# Nanobody substitutions at the surface of a ferritin-like protein

The target was a ferritin-like domain-containing protein from Rubellimicrobium, possibly one domain of the full protein. The site was a largely polar helical surface, with two tyrosines, a proline, several glutamines and an adjoining loop.

Target sequence: MKTLQDAFEHGLKDIYYAENALLKAMPQMAQKAESQELRAAIEQHQQETQQQVQMLEQVFRQMGKEAKGERCDGVEGLIAENQKVMSEAQAPALDAVILAGAQANEHYEITRYGTLIAWAKELGMQEAEQTLTQILQQEKQTDEKLTRIAESMVNQRAQSAA

Starting nanobody: QVQLQESGGGLVQAGGSLRLSCAASGSNLSDAYMGWYRQAPGKQRELVAVIDGDATMYADSVKGRFTISRDNAKNTVYLQMDSLRPEDTAVYYCNAPLMGDTVRTYWGQGTQVTVSS

Backbone model:
Amino acid sequence: MKTLQDAFEHGLKDIYYAENALLKAMPQMAQKAESQELRAAIEQHQQETQQQVQMLEQVFRQMGKEAKGERCDGVEGLIAENQKVMSEAQAPALDAVILAGAQANEHYEITRYGTLIAWAKELGMQEAEQTLTQILQQEKQTDEKLTRIAESMVNQRAQSAA
Amino acid sequence: QVQLQESGGGLVQAGGSLRLSCAASGSNLSDAYMGWYRQAPGKQRELVAVIDGDATMYADSVKGRFTISRDNAKNTVYLQMDSLRPEDTAVYYCNAPLMGDTVRTYWGQGTQVTVSS
Repeated sequence: MKTLQDAFEHGLKDIYYAENALLKAMPQMAQKAESQELRAAIEQHQQETQQQVQMLEQVFRQMGKEAKGERCDGVEGLIAENQKVMSEAQAPALDAVILAGAQANEHYEITRYGTLIAWAKELGMQEAEQTLTQILQQEKQTDEKLTRIAESMVNQRAQSAA
Repeated sequence: QVQLQESGGGLVQAGGSLRLSCAASGSNLSDAYMGWYRQAPGKQRELVAVIDGDATMYADSVKGRFTISRDNAKNTVYLQMDSLRPEDTAVYYCNAPLMGDTVRTYWGQGTQVTVSS
């Protein structure tokens, strides 16, 4: 890897892998979630993430490349950590653990998309830059939604106190 | 080389039922993440249902009407569609990302479902 173009292509394959790995993780997170609001948010994010995979495939096509991801150790570590903590957690902490893992994943993605957008801009890849920017905005909106759910969960516990 | 083949589409009256099949070849997809998607004319492809191991998810528009399942021995994923509505009219696709040291996403060619009012 010697050029910015090489770094961009590597990063694109990495995030494509990451999105697919996260897609695989979400059904079990939703199934374990006890709060209906949290479950619905994960289910909505599942649909959004599948759209993001398709948008990344558009970026690969714009480059004349077949869409292929390469193992992303960063996201695999996040998924493995969350799975371990989820297996050890019980109500009432379980939903908080699921939410924390989901939000960590979003911030990993926000970081990666921000970098790819900056590189696409420097490389003059205007269409790729626009597509990646749309994805980043969706990830930021999901992060805000997860924050609001976390605040709602705190309020629910406050109301249940005797 | 992995191939996904959808079947079971057709024309059905509103309120009717169809069962779609997605048969995989070229790889064993036991317990893999598999999804059903649909695309109506002039619309973007949207998620309908996913299965990963025993976990399932459904789009809100199909909850309670559609059921995703799999038969690992046949390397096949199913979508049982009950209480069909005209708005369910679309081409239905199955999809699988295969995860390992690399990932590729595989799509079937699609099967048409048309629900008449």

All structures and outcomes here were computed, and no affinity was measured. Numbering runs sequentially along each chain rather than following an antibody scheme. Residues belong to the nanobody unless marked as the target's.

Initially, CDR1 and CDR2 covered target Lys24 and Pro27, CDR3 lay across target Tyr16, Tyr17, Asn20 and the loop, and the framework met target Glu43, Gln46, Gln47 and Gln50. A script made each variant from the current lead, beginning with this design.

## Methionine 57 to serine, methionine 99 to valine, threonine 102 to methionine

This variant came out far behind in the prediction. Met57 in CDR2 had packed against target Met26, Pro27, Glu43 and Gln46, while in CDR3 Met99 had covered target Tyr17, Asn20 and Ala21, and Thr102 had touched target Lys68. No reliable binding arrangement emerged, so the cause could not be isolated.

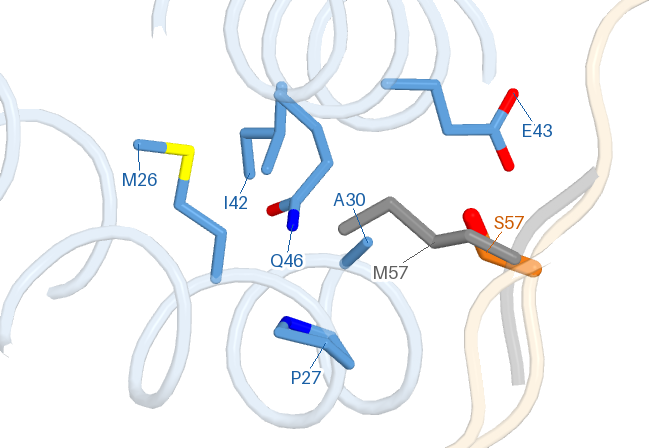
Methionine 57 to serine, overlaid on the earlier pose near target Pro27, Glu43 and Gln46, with the old side chain gray, the new one orange and target residues blue. The close-ups each come from a single predicted structure, whose polar contacts are dashed; a bond that most other predictions lack is treated as absent in the text.

## Glycine 53 to valine, threonine 105 to histidine

The prediction put this pair far ahead, making it the current lead. Position 53 in CDR2 had no stable target contact before or after. In CDR3, His105 kept threonine's hydrogen bond to target Asn20 but lost the one to target Tyr16. Elsewhere, Leu47, Ala55 and Met57 gained packing, and Asp60 no longer sat near the like-charged target Glu43. Better overall seating may explain the gain, though neither substitution could be credited alone.

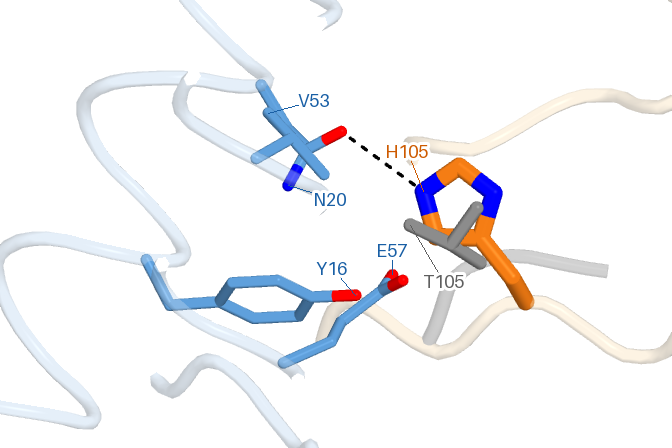
Threonine 105 to histidine, beside target Tyr16 and Asn20.

## Aspartate 54 to glycine, methionine 57 to serine, proline 97 to leucine

These substitutions came out ahead and were carried forward. Ser57 traded methionine's broad packing for a hydrogen bond to target Gln46, while still touching target Pro27. Leu97 in CDR3 packed against target Asn20, which proline had only grazed in the current lead. Position 54 remained marginal to target Gln31. A small hydroxyl plausibly suited the glutamine, and serine alone evidently did not explain the first variant's loss.

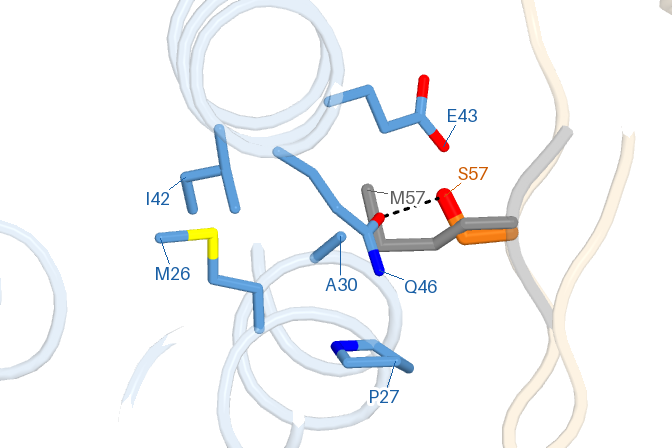
Methionine 57 to serine, near target Pro27, Glu43 and Gln46.

## Aspartate 101 to glutamate, histidine 105 to glycine

The variant fell far behind in the prediction. Glu101 in CDR3 made a backbone hydrogen bond with target Arg71, which aspartate had only brushed. Gly105, however, lost the bond to target Asn20, and the nanobody shifted. Removing that polar anchor probably outweighed the new loop contact.

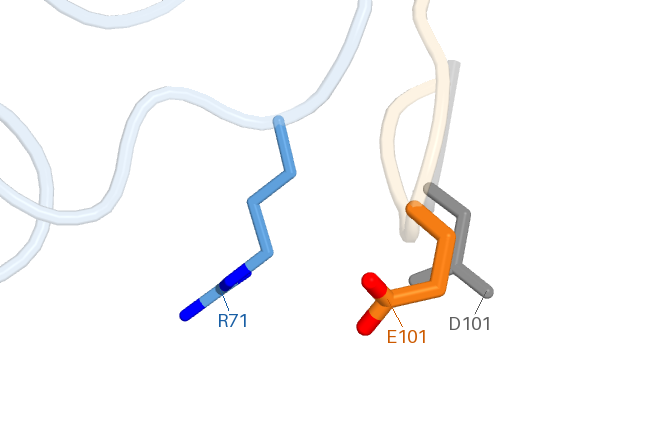
Aspartate 101 to glutamate, beside target Arg71.

## Tyrosine 33 to proline, alanine 55 to valine, aspartate 101 to tyrosine

This combination came out behind. Tyr33 in CDR1 had spanned target Leu23, Lys24 and Pro27 and hydrogen-bonded to target Gln46, whereas proline reached only the lysine. Val55 kept target Pro27 but lost target Gln28 and Gln31. Tyr101 gained packing and a backbone bond with target Arg71, apparently too little to offset the reduced helix coverage.

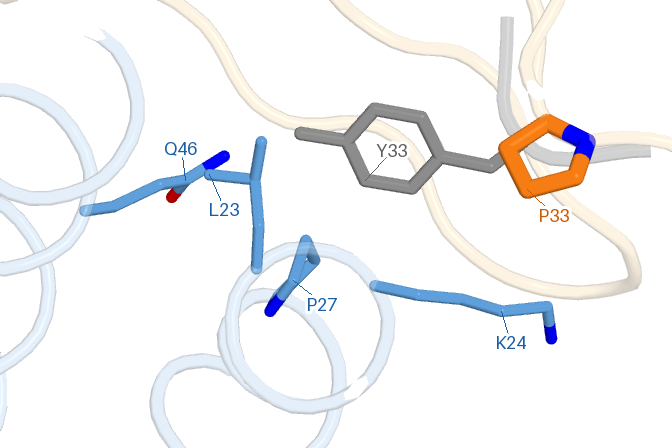
Tyrosine 33 to proline, near target Leu23, Lys24, Pro27 and Gln46.

## Aspartate 52 to asparagine, glycine 54 to asparagine

The prediction placed this variant level with the current lead, which was retained. In CDR2, Asn52 replaced a salt bridge to target Lys24 with a hydrogen bond to its backbone, and Asn54 still only skimmed target Gln31. The charge at position 52 therefore seemed replaceable.

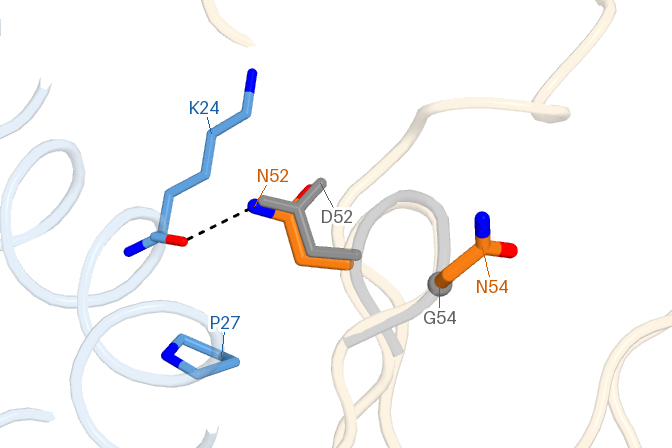
Aspartate 52 and glycine 54 to asparagine, near target Lys24 and Pro27.

## Aspartate 52 to tyrosine, leucine 97 to arginine

This pair finished far behind, without a dependable modelled complex. It removed the salt bridge to target Lys24 and the leucine resting on target Asn20. Added bulk, or positive charge near the lysine, may have interfered.

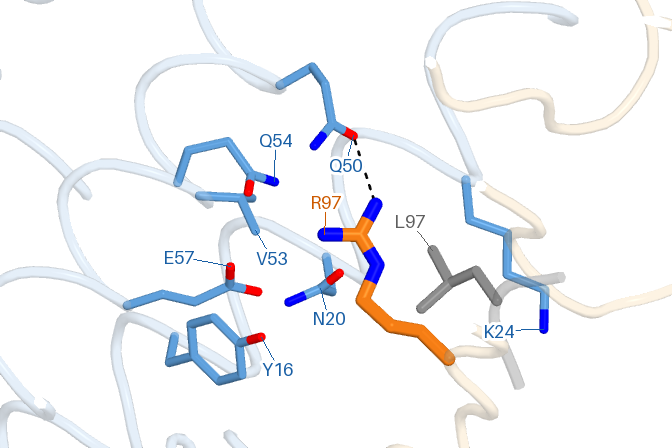
Leucine 97 to arginine, near target Tyr16, Asn20 and Lys24.

## Alanine 32 to threonine, aspartate 52 to threonine, threonine 56 to isoleucine

The predicted standing was about unchanged, and the current lead stayed. Position 32 remained off the interface. Ile56 in CDR2, replacing a threonine that grazed target Pro27, hydrogen-bonded through its backbone to target Gln31, as did Gly54. Thr52 exchanged the salt bridge for packing on target Pro27, while Tyr33 lost that proline and its bond to target Gln46. Gains and losses may have cancelled.

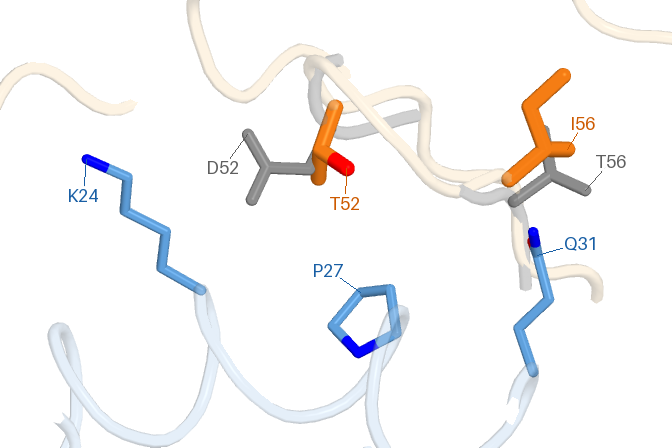
Aspartate 52 to threonine and threonine 56 to isoleucine, near target Lys24, Pro27 and Gln31.

## Alanine 59 to threonine, threonine 102 to arginine, valine 103 to histidine

The variant came out far behind and could not be placed with confidence. Ala59 and Thr102 had been peripheral, but Val103 in CDR3 had nestled among target Tyr16, Tyr17, Asn20 and Gly69. A larger, polar ring may have fitted poorly there.

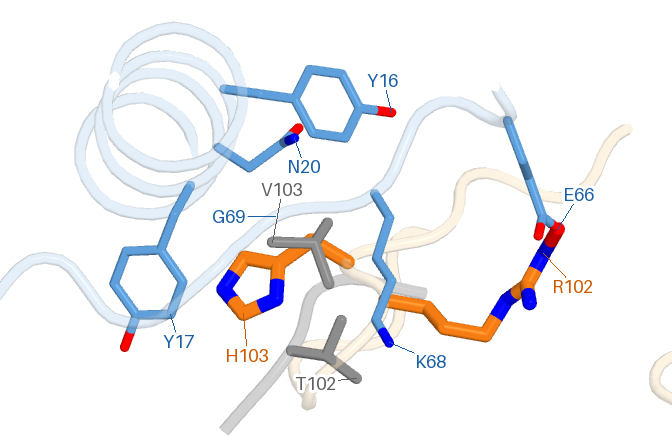
Valine 103 to histidine and threonine 102 to arginine, near target Tyr16, Tyr17, Lys68 and Gly69.

## Glycine 54 to asparagine, methionine 99 to leucine, histidine 105 to leucine

These substitutions also ended far behind, with no trustworthy placement. Asn54 had been tolerated earlier, which pointed toward CDR3. Leucine could not reproduce the hydrogen bond from His105 to target Asn20, and its branching may have fitted target Tyr17 and Ala21 less well than flexible Met99.

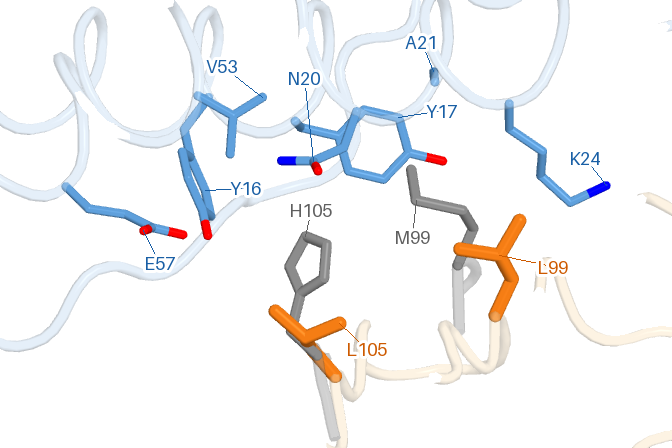
Methionine 99 and histidine 105 to leucine, overlaid on the earlier pose near target Tyr17, Asn20 and Ala21.

## Serine 57 to asparagine, leucine 97 to isoleucine, histidine 105 to valine

The prediction left this variant far behind. Asn57 preserved the contacts with target Pro27 and Gln46, and Ile97 still packed against target Asn20. Val105 merely brushed target Tyr16 and Asn20, making its missing hydrogen bond the likeliest cause.

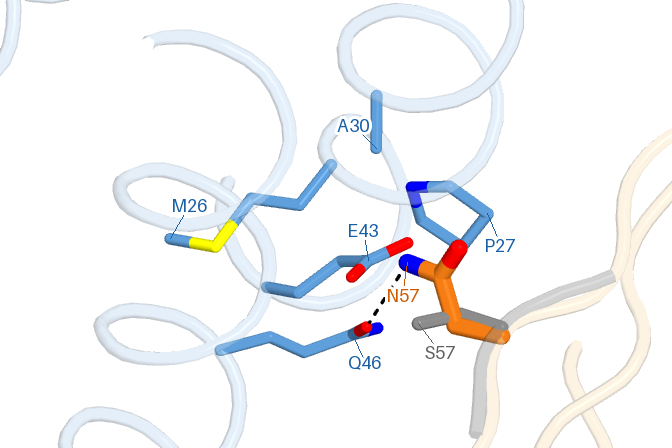
Serine 57 to asparagine, near target Pro27 and Gln46.

## Aspartate 31 to proline, tyrosine 33 to valine, glycine 54 to alanine

This set came out behind. Position 31 made no lasting contact in either form, and Ala54 lost a faint touch on target Gln31. Like proline before it, Val33 reached only target Lys24, suggesting that a short side chain could not replace tyrosine's coverage.

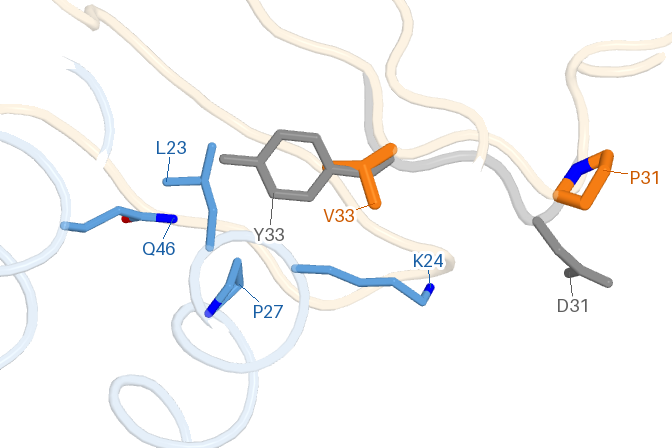
Tyrosine 33 to valine and aspartate 31 to proline, near target Leu23, Lys24, Pro27 and Gln46.

## Alanine 32 to isoleucine, methionine 34 to valine, threonine 56 to isoleucine

This variant moved ahead in the prediction and became the current lead. Ile56 and Gly54 again formed backbone hydrogen bonds to target Gln31, this time with the Asp52 salt bridge intact. Met99 gained packing on target Lys24, although Tyr33 lost its bond to target Gln46. The two CDR1 positions had no steady target contact before or after, so any contribution from them was presumably indirect.

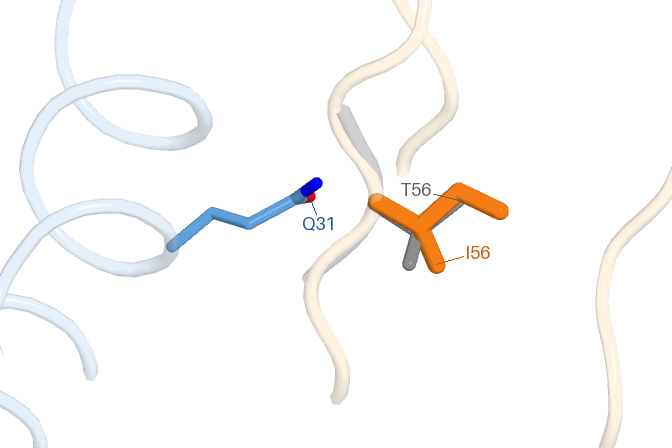
Threonine 56 to isoleucine, beside target Gln31.

## Tyrosine 33 to arginine, glycine 54 to proline, isoleucine 56 to valine

The result was far behind the current lead. Arg33 kept target Leu23 and Lys24 but lost target Pro27, and it placed a positive charge by the lysine. Both backbone bonds to target Gln31 disappeared, perhaps because proline constrained CDR2. A new salt bridge from Arg104 to target Glu66 did not compensate.

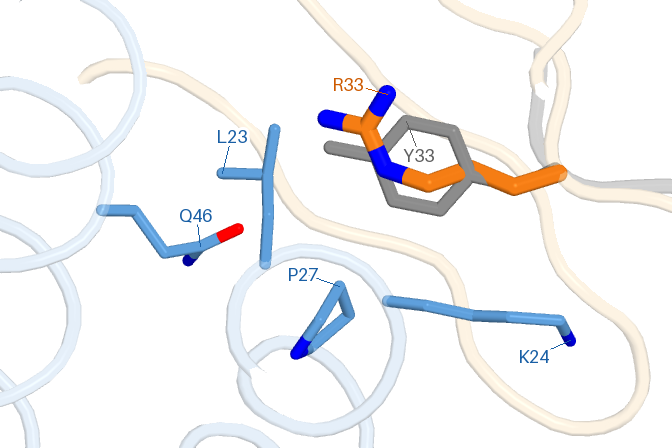
Tyrosine 33 to arginine, near target Leu23, Lys24 and Pro27.

## Tyrosine 33 to phenylalanine, aspartate 52 to glycine, aspartate 101 to glycine

The prediction ranked this variant far behind and found no convincing pose. Phenylalanine kept the ring that had covered target Leu23, Lys24 and Pro27. The glycines, however, removed the salt bridge to target Lys24 and may have loosened the backbone that bonded to target Arg71.

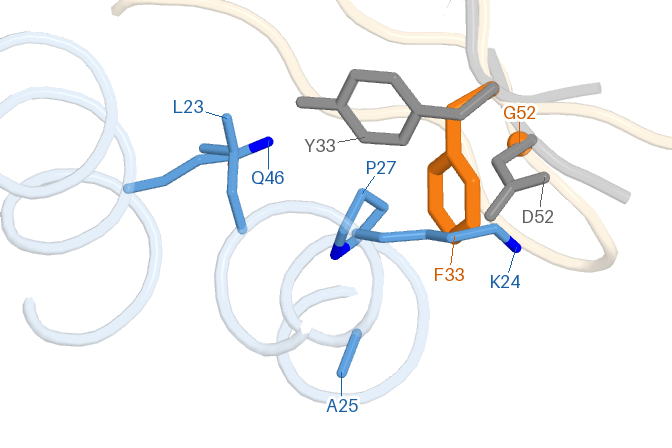
Tyrosine 33 to phenylalanine and aspartate 52 to glycine, overlaid on the earlier pose near target Leu23, Lys24 and Pro27.

## Alanine 59 to valine, glycine 100 to glutamine, aspartate 101 to histidine

These substitutions came out behind. Val59 stayed marginal to target Gln47, while Gln100 and His101 lost the backbone hydrogen bonds to target Tyr17 and Arg71, respectively. The CDR3 turn may have depended on glycine's conformational freedom.

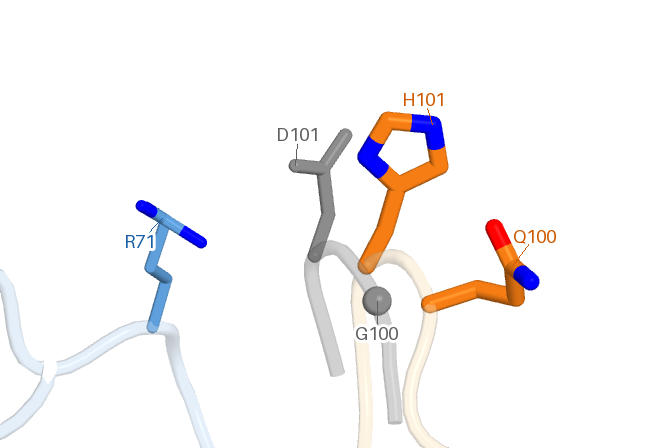
Aspartate 101 to histidine and glycine 100 to glutamine, near target Arg71.

## Valine 50 to tyrosine, glycine 100 to tryptophan

This pair fell far behind, and its position on the target was uncertain. Val50 in CDR2 had packed against target Pro27, and Gly100 had bonded to target Tyr17. Large rings probably crowded one or both spots.

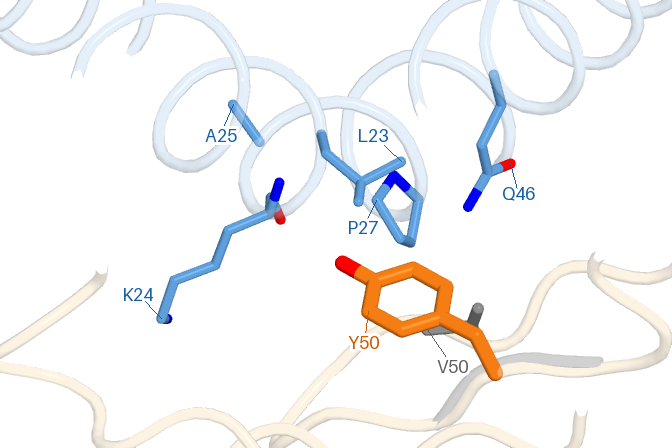
Valine 50 to tyrosine, overlaid on the earlier pose near target Lys24, Pro27 and Gln46.

## The final design and what the target favored

The best design carried Ile32, Val34, Val53, Gly54, Ile56, Ser57, Leu97 and His105. It came out far ahead of the start, with a confidently predicted interface.

Final nanobody: QVQLQESGGGLVQAGGSLRLSCAASGSNLSDIYVGWYRQAPGKQRELVAVIDVGAISYADSVKGRFTISRDNAKNTVYLQMDSLRPEDTAVYYCNALLMGDTVRHYWGQGTQVTVSS

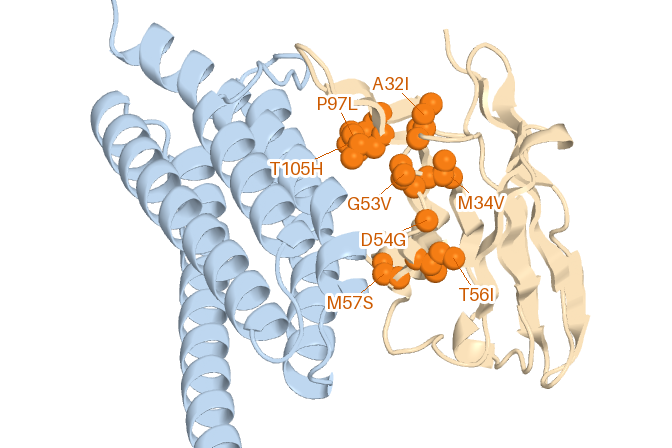
The final complex, with the target pale blue, the nanobody pale orange and side chains differing from the start as orange spheres.

Because substitutions came in groups, preferences at single positions remained inferences. On the helices, the predictions favored broad aromatic coverage of target Leu23, Lys24 and Pro27 by Tyr33, with compact Val50 and Ala55 nearby. They favored a small polar residue at 52, serine at 57 bonding to target Gln46, and a CDR2 backbone able to engage target Gln31. Framework Tyr37, Arg45, Leu47 and Lys63 completed this face, the last pairing with target Glu43.

In CDR3, the predictions favored nonpolar Leu97, Met99 and Val103 around target Tyr17 and Asn20, a Gly100–Asp101 turn making backbone bonds, and histidine at 105 hydrogen-bonding to target Asn20. They disfavored variants with short or positive side chains at 33, branched replacements at 99, bulk at 50, 52, 100 or 103, or a residue at 105 unable to make that hydrogen bond.